Fitting a minibinder to a bacterial cupin barrel

How can a small helical protein cover a surface that is part oily and part polar? The target, a bacterial Cupin 2 conserved barrel domain protein, presents aliphatic and aromatic side chains among amides, hydroxyls and charges of both signs. A binder must bury the former without stranding the latter. Everything said here about structures and binding is computed, not measured.

The target sequence is: MKGMKKILFALCASLSLISCAKNESQKGEIKLENKTSVQATDINGYAKKSMFAVGKPNEAFSKYFSGDSYLEVLNNSSAFVANVTFEPGCRNNWHIHHTEAQILIGVGGRGWVQIEGEAAKPLNAGEVVCIEPGVRHWHGAVKDSWFSHLSITVPKDDGSGKSGTDWLEAVSDEAYGKLD

The starting binder, 94 residues long, is: SELEAFIAHIDWAINNGLSAKDAAQLLQRLLDQARAAGDADALYEIRSFIRSMIRRPKSEDHRREARRLLRIANRYIREVERAERRSGGRSRRR

Computed backbone of the complex, before any changes:
């Protein structure tokens, strides 16, 4: 029988093991909680919970998003860095960057990222993905949480001779709704 | 300011794949709004950004659109400054 604490180890137990004792608790089971949903009625309510400024509506790209997003430019010298915020259910269309690699870092709430040919993956706080030029992908919030990620843009050519971004089809409500 | 923040947004967007045509549409709206407000200072700030697009363009299409917008910005500036002189202004407002 064991428990685990300091007074000793009196309880230990359980099952797992014993003895004499030792030390525990181990298992590298200290996990950062990066699955925490963030609820808010609107962008002003979310902004009070955000580590980075949320900025203004993402007007430049709004026609390529399903739902509302917001953008704050954090740095635009040497490297472009922005905080991008998505309301629950908001996501961008499938797209391809031809002259940039894009590093996405989750910094609030819960999100999705999907590279063509792969299943969608979480992009929650603390998670990082690099999207190479030439790769079809999309990203956005999960259906029931606000989501923010940093976007860091690194000049990098895919060799296609194209510039900029090809914006493709929307992620339909049907396809999006199948994600958990 | 609000204008400074929106210009920074356009600058970021251009460097994150916004097409020359979409960038030009956003800048045209800013020019039209500043013209309608009679705001020469805003027009000068937008023109300064347009000039930077010509000096360091993301692509030749962006440079070409920026050159077209520069002519529009200069026309709007003349229009707004002329209206200020008719309302009794005597010195340059900048």
């Amino acid at each position: 029988m064991k428990g685990m604490k300091k007074i000793l180890f009196a309880l230990c137990a359980s099952l797992s093991l014993i003895s004499c004792a030792k030390n525990e608790s181990q298992k590298g089971e200290i996990k950062l909680e990066n699955k925490t949903s963030v609820q808010a009625t609107d962008i002003n309510g979310y902004a009070k919970k955000s580590m980075f400024a949320v900025g203004k509506p993402n007007e430049a790209f709004s026609k390529y998003f399903s739902g509302d997003s917001y953008l704050e430019v954090l740095n635009n010298s040497s490297a472009f860095v922005a905080n991008v915020t998505f309301e629950p259910g908001c996501r961008n269309n499938w797209h391809i960057h031809h002259t940039e690699a894009q590093i996405l870092i989750g910094v609030g709430g819960r999100g999705w990222v999907q590279i063509e040919g792969e299943a969608a993956k979480p992009l929650n706080a603390g998670e990082v993905v690099c999207i190479e030029p030439g790769v079809r992908h999309w990203h956005g919030a999960v259906k029931d949480s606000w989501f923010s990620h940093l976007s860091i843009t690194v000049p990098k050519d895919d060799g296609s001779g194209k510039s900029g971004t090809d914006w493709l089809e929307a992620v339909s409500d049907e396809a999006y709704g199948k994600l958990d | 300011s609000e204008l400074e923040a929106f210009i920074a947004h356009i600058d970021w967007a251009i460097n994150n794949g916004l097409s020359a045509k979409d960038a030009a549409q956003l800048l045209q709206r800013l020019l039209d709004q500043a013209r309608a407000a009679g705001d020469a200072d805003a027009l000068y700030e937008i023109r300064s950004f347009i000039r930077s697009m010509i000096r360091r363009p993301k692509s030749e299409d962006h440079r070409r659109e920026a050159r077209r917008l520069l002519r529009i910005a200069n026309r709007y500036i003349r229009e707004v400054e002329r209206a200020e002189r008719r309302s009794g202004g005597r010195s340059r407002r900048r």

Each mutant is compared with the parent sequence, meaning the best binder so far.

How does H9M+G17Y+R29N affect recognition of the target? Predicted recognition suffers. In the parent sequence, His9 hydrogen-bonds to the backbone of the target's Glu59 and Ala60, and Arg29 forms a salt bridge with that glutamate. Methionine and asparagine cannot reproduce these respective interactions, which may matter, but the mutant has no reliable pose to inspect.

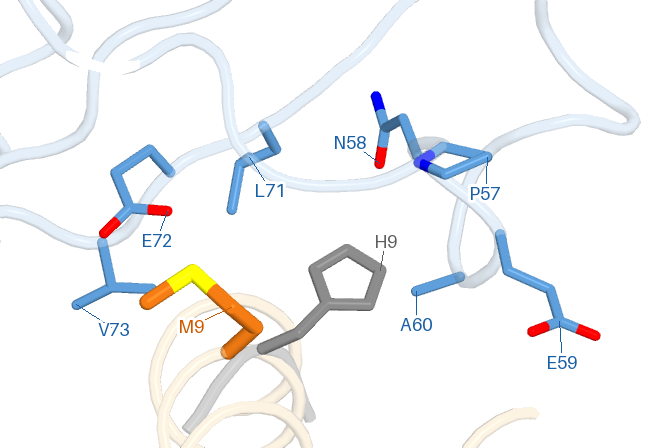
H9M is overlaid on the parent pose near the target's Asn58, Ala60 and Leu71, with the old side chain gray, the new one orange and target residues blue. Only one of the repeated predictions is pictured each time, with dashes for its possible hydrogen bonds; the text goes by what most predictions agree on, which may be fewer bonds.

Would E2M+A8E+D22N raise or lower binding? It is expected to lower it sharply. The binder's Glu2 and Asp22 pair with the target's Lys56 and Lys63, and both lose their charge, while a new acid lands near the target's Val73. Any of these could hurt, and the mutant's placement is uncertain.

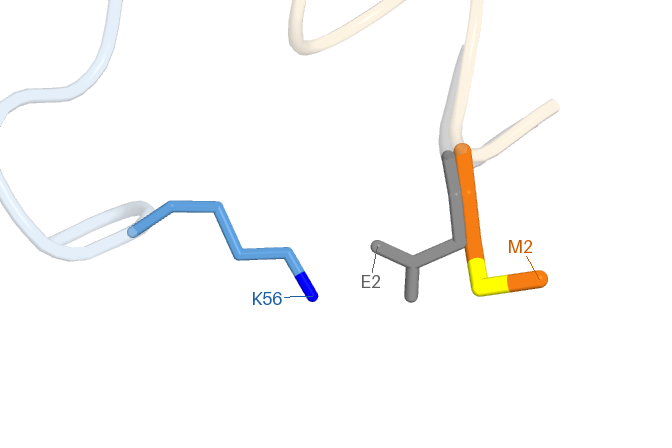
E2M is overlaid on the parent pose beside the target's Lys56.

Is complex formation favoured or disfavoured by E2R+D11M+L26F? It is strongly disfavoured in the prediction, with no dependable pose. Arginine puts a positive charge where glutamate faced the target's Lys56, and phenylalanine adds bulk where leucine met the target's Ala60. Repulsion and crowding are both plausible.

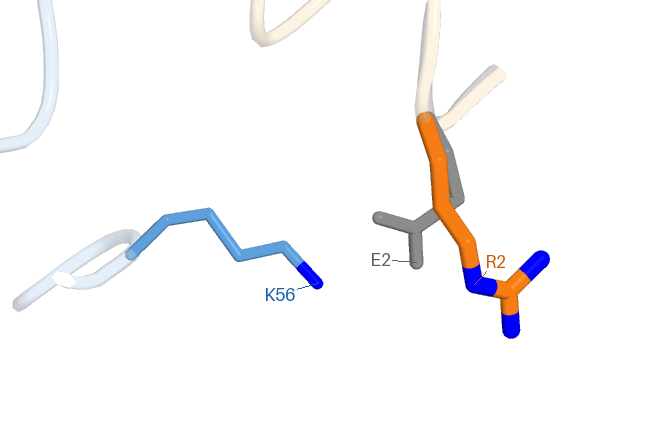
E2R is overlaid on the parent pose beside the target's Lys56.

What does F6R+N16D+D22H do to recognition? Modelled recognition suffers badly, and the binder finds no settled position. The edits replace a ring lying against the target's Glu59, an amide bonded to its Thr153, and an acid holding its Lys63 and Tyr64. Their separate costs are unknown.

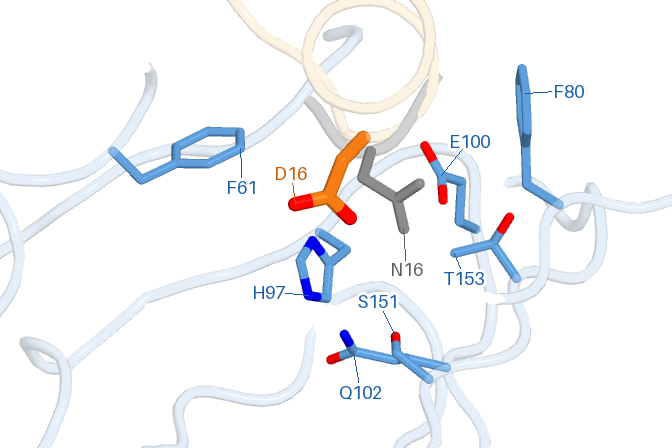
N16D is shown with the target's Phe61, Glu100, Gln102 and Thr153.

Should we expect D11N to raise or lower binding? Raise it, most likely. The binder's Asp11 rests against the target's Phe80, whereas Asn11 packs against and hydrogen-bonds to the target's Asn76. The backbone at binder positions 8 and 12 also bonds to Asn76, and the binder's Trp12 reaches the target's Val81. A neutral amide, able to donate as well as accept hydrogen bonds, seems to suit this border of the oily patch. D11N joins the parent sequence.

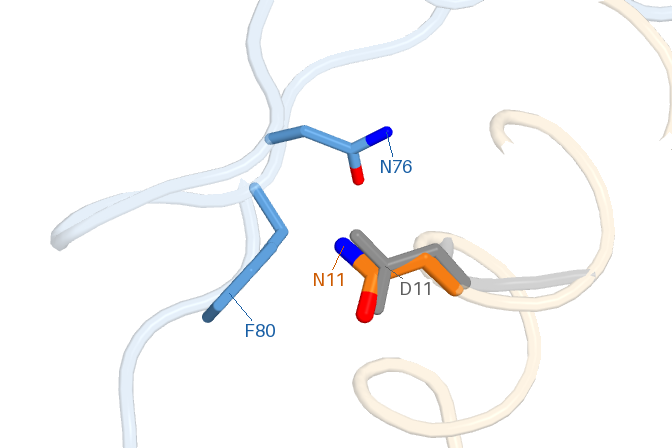
D11N is shown with the target's Asn76 and Phe80.

Does H9Y+W12Y+S59T favour or disfavour the complex? Neither; predicted formation is about the same. The binder's Tyr9 adds hydrogen bonds to the target's Asn58 and Glu59 backbone, and Tyr12 bonds to the target's Ser151 but gives up tryptophan's contacts with Phe61 and Val81. The pose shifts, costing contacts at binder positions 6, 22 and 26. Gains and losses may cancel, and the parent sequence stays.

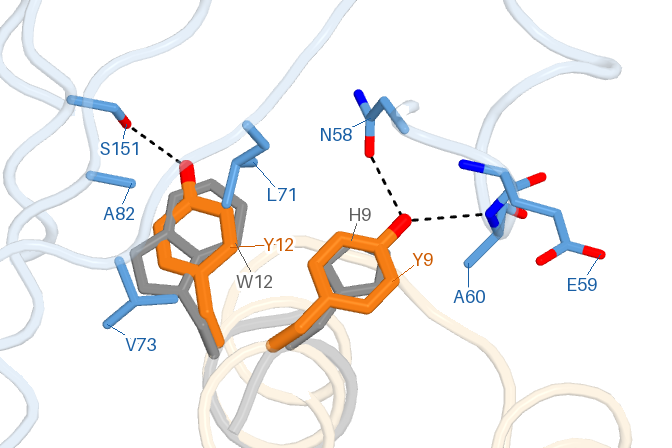
W12Y and H9Y are shown with the target's Asn58, Leu71, Val73 and Ser151.

How well is the target recognised after A13M+L18S+K58Y? Far less well, by prediction, and no pose can be trusted. The binder's Ala13 and Leu18 both lie against the target's Phe61, so enlarging one and making the other small and polar could spoil that fit. The binder's Lys58 also forfeits its salt bridge to the target's Glu100.

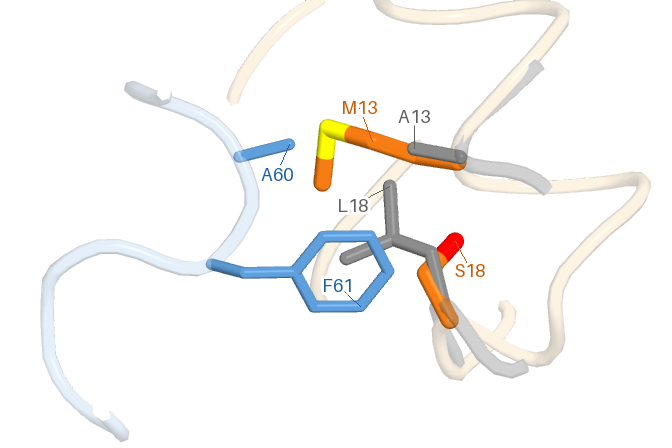
L18S and A13M are overlaid on the parent pose near the target's Ala60 and Phe61.

Would binding rise or fall with H9W+G17S+R29V? It is expected to fall steeply. Tryptophan may fit poorly where histidine lies between the target's Asn58, Ala60 and Leu71, and valine cannot keep arginine's salt bridge to the target's Glu59. Without a credible pose, these remain guesses.

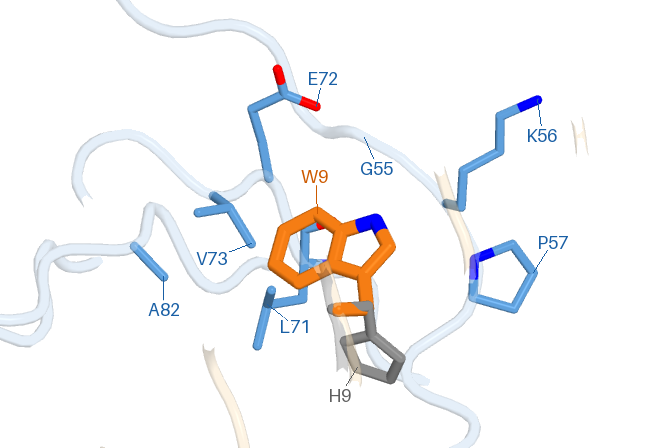
H9W is overlaid on the parent pose near the target's Pro57, Leu71 and Val73.

Is the complex favoured or disfavoured by A13H+N15Q+R29Q? The model strongly disfavours it and leaves the binder's position unresolved. Again a larger side chain replaces alanine against the target's Phe61, and again the charge facing its Glu59 goes. The amide resting on the target's Phe80 also lengthens, so we cannot single out a cause.

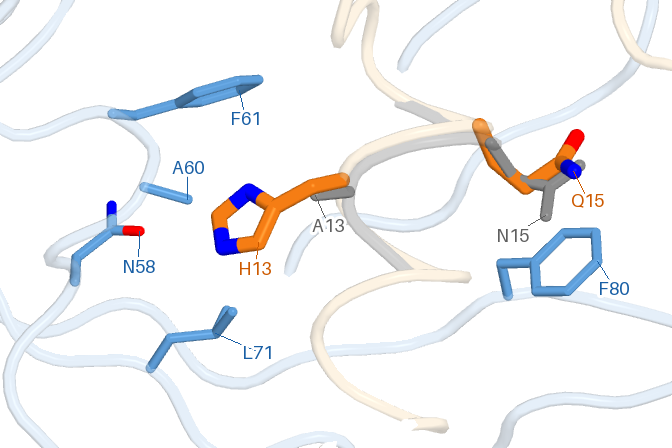
A13H and N15Q are shown with the target's Ala60, Phe61 and Phe80.

What effect does N11E+N15Q+N16D have on recognition? Computed recognition suffers. The binder's Gln15 still meets the target's Phe80, and Asp16 adds hydrogen bonds to the target's Gln102 and Thr165. Glu11 keeps a bond to the target's Asn76, but the binder's backbone bonds to that residue disappear. That loss, or the cost of partly burying two acids, may outweigh the gains.

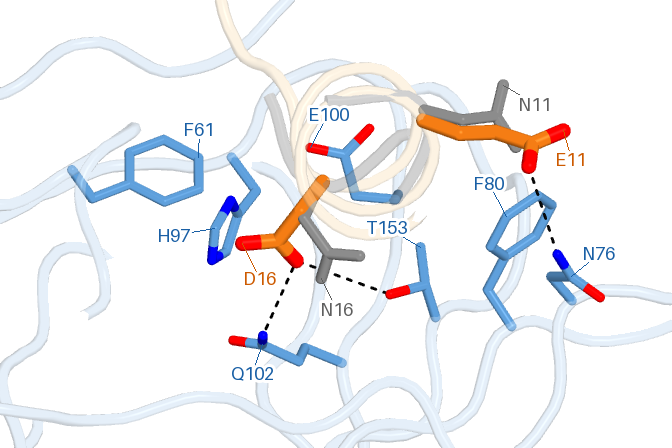
N16D and N11E are shown with the target's Asn76, Phe80, Gln102 and Thr153.

Would G17Y+L18T+K58M strengthen or weaken binding? A large weakening is predicted, with no convincing pose. The binder's Gly17 sits in a loop skimming the target's Phe61 and Thr165, where a ring may lack room. Threonine offers less oily surface to the target's Ala60 and Phe61 than leucine, and methionine cannot form a salt bridge with its Glu100.

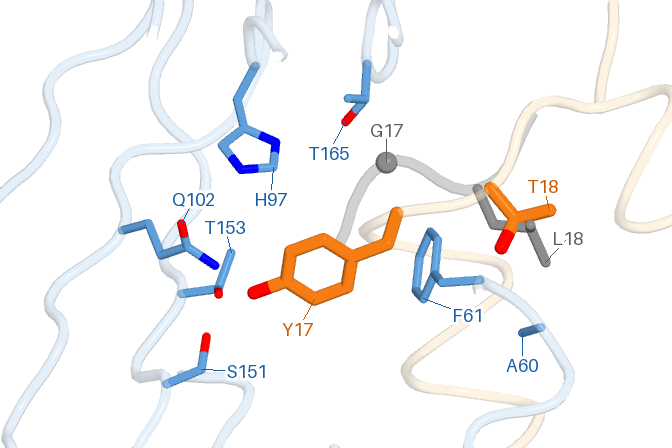
G17Y and L18T are overlaid on the parent pose near the target's Ala60, Phe61 and Thr165.

Does W12Y+S19P+S59T favour or disfavour complex formation? It favours it in the model. The binder's Tyr12 keeps most of tryptophan's hydrophobic contacts and hydrogen-bonds to the target's Ser151. Where neither serine made lasting contact, Pro19 packs against the target's Tyr64 and Trp167, and Thr59 against its Ser163. The binder's Gly17 backbone also bonds to Trp167, although His9 loses its hold on the target's Ala60. Proline's rigid ring suits aromatic faces and may explain why this mutant outdoes H9Y+W12Y+S59T, but those two differ at position 9 as well. All three edits are carried forward.

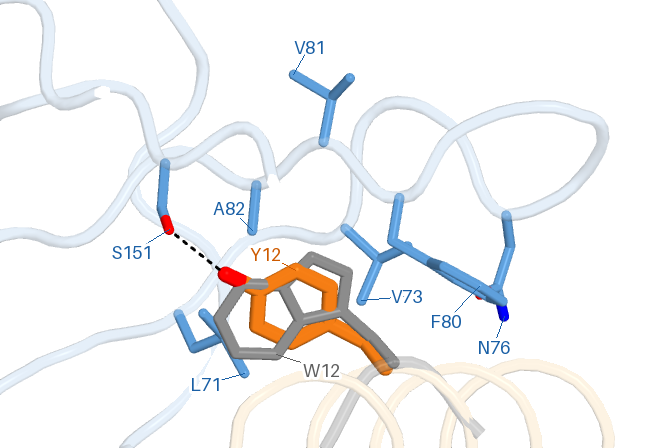
W12Y is shown with the target's Leu71, Val73, Phe80 and Ser151.

How does H9Y affect recognition now? Predicted recognition suffers greatly. The binder's His9 only grazes the target's Leu71 and Val73, whereas Tyr9 packs extensively and hydrogen-bonds to the target's Asn58 and the backbone of Glu59 and Ala60. Yet the pose shifts, and binder residues 8 and 11 lose their bonds to the target's Asn76. A better local fit may come at the expense of that anchor.

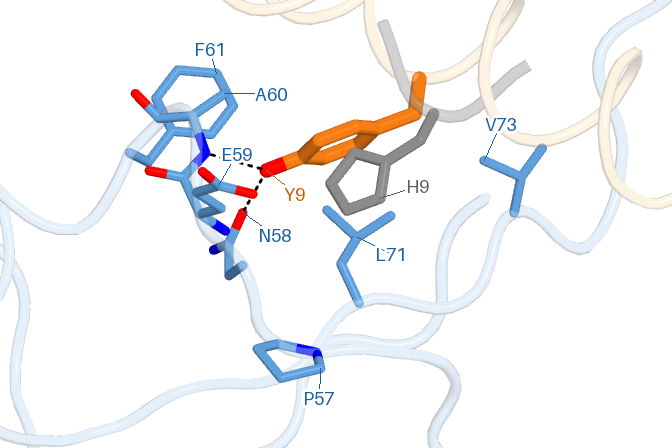
H9Y is shown with the target's Asn58, Glu59, Ala60 and Leu71.

Would D39M raise or lower binding? Lower it, most likely. Neither side chain at this binder loop position makes steady contact with the target, so the contacts do not explain the prediction.

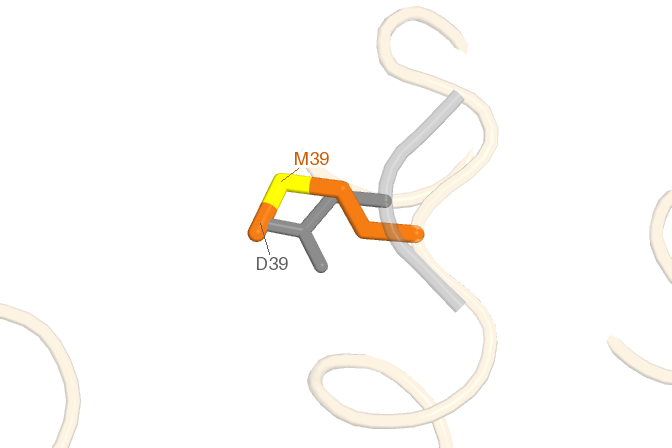
D39M is shown, with no target residue close enough to draw.

Is the complex favoured or disfavoured by H9Y+Q25E+E65L? Favoured, according to the prediction. The binder's Tyr9 again engages the target's Asn58, Glu59, Ala60 and Leu71, but now the bonds to its Asn76 survive, and the binder's Asn16 regains a hydrogen bond to the target's Thr153. Binder positions 25 and 65 have no steady target contact before or after. Since H9Y alone fares badly, one or both companion edits apparently help indirectly, perhaps through the binder's fold. All three enter the parent sequence.

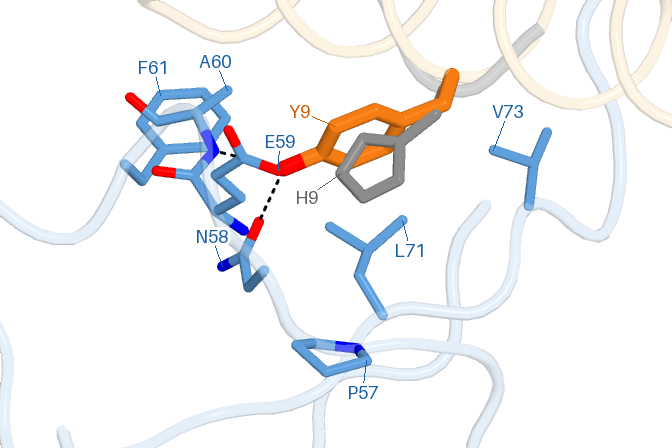
H9Y is shown with the target's Asn58, Ala60, Phe61 and Leu71.

What does L26M do to recognition? Modelled recognition suffers. The binder's Leu26 packs against the target's Ala60, while the more flexible methionine merely brushes it. The pose shifts, the bonds to the target's Asn76 break, and the binder's Tyr12 trades the target's Leu71 for Phe61. Branched leucine probably steadies the binder better, and it stays.

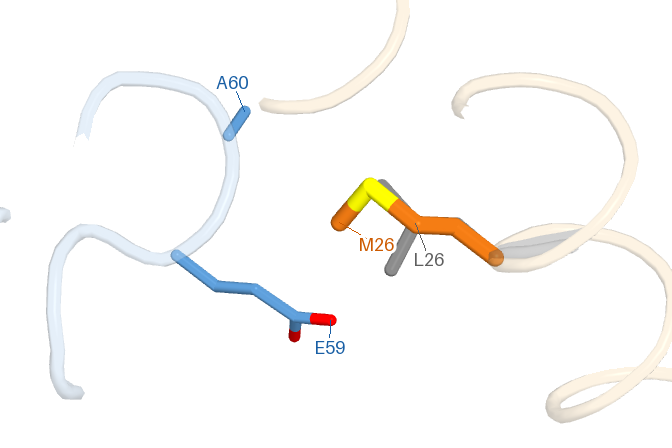
L26M is shown near the target's Glu59 and Ala60, with the old binder overlaid on the new pose.

The best design overall carries H9Y+D11N+W12Y+S19P+Q25E+S59T+E65L. It has a confidently modelled interface and is predicted to bind far better than the starting binder.

Its sequence is: SELEAFIAYINYAINNGLPAKDAAELLQRLLDQARAAGDADALYEIRSFIRSMIRRPKTEDHRRLARRLLRIANRYIREVERAERRSGGRSRRR

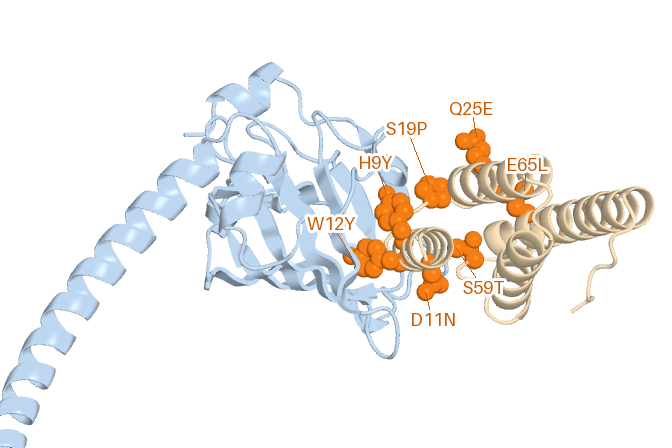
The final complex shows the target in pale blue, the binder in pale orange and the side chains that differ from the start as orange spheres.

So what does this target want? The predictions favour a neutral amide at binder position 11, facing the target's Asn76, and an aromatic ring at 12 across the target's Leu71, Val73, Phe80 and Ala82, with tyrosine also reaching Ser151. Tyrosine at binder position 9 suits the target's Asn58 and neighbouring backbone, but is favoured only alongside Q25E+E65L. The best design places Pro19 against the target's Tyr64 and Trp167, Ala13, Leu18 and Leu26 around the target's Ala60 and Phe61, and Asn16 on the target's Thr153. Its Asp22, Arg29 and Lys58 complement the target's Lys63, Glu59 and Glu100, respectively.

The predictions argue against edits that loosen the hold on the target's Asn76, and against methionine at binder positions 26 and 39. They also discourage enlarging binder residues 13 and 17, making 18 polar, adding an acid at 16 or removing the salt bridges, though those warnings rest only on combined edits.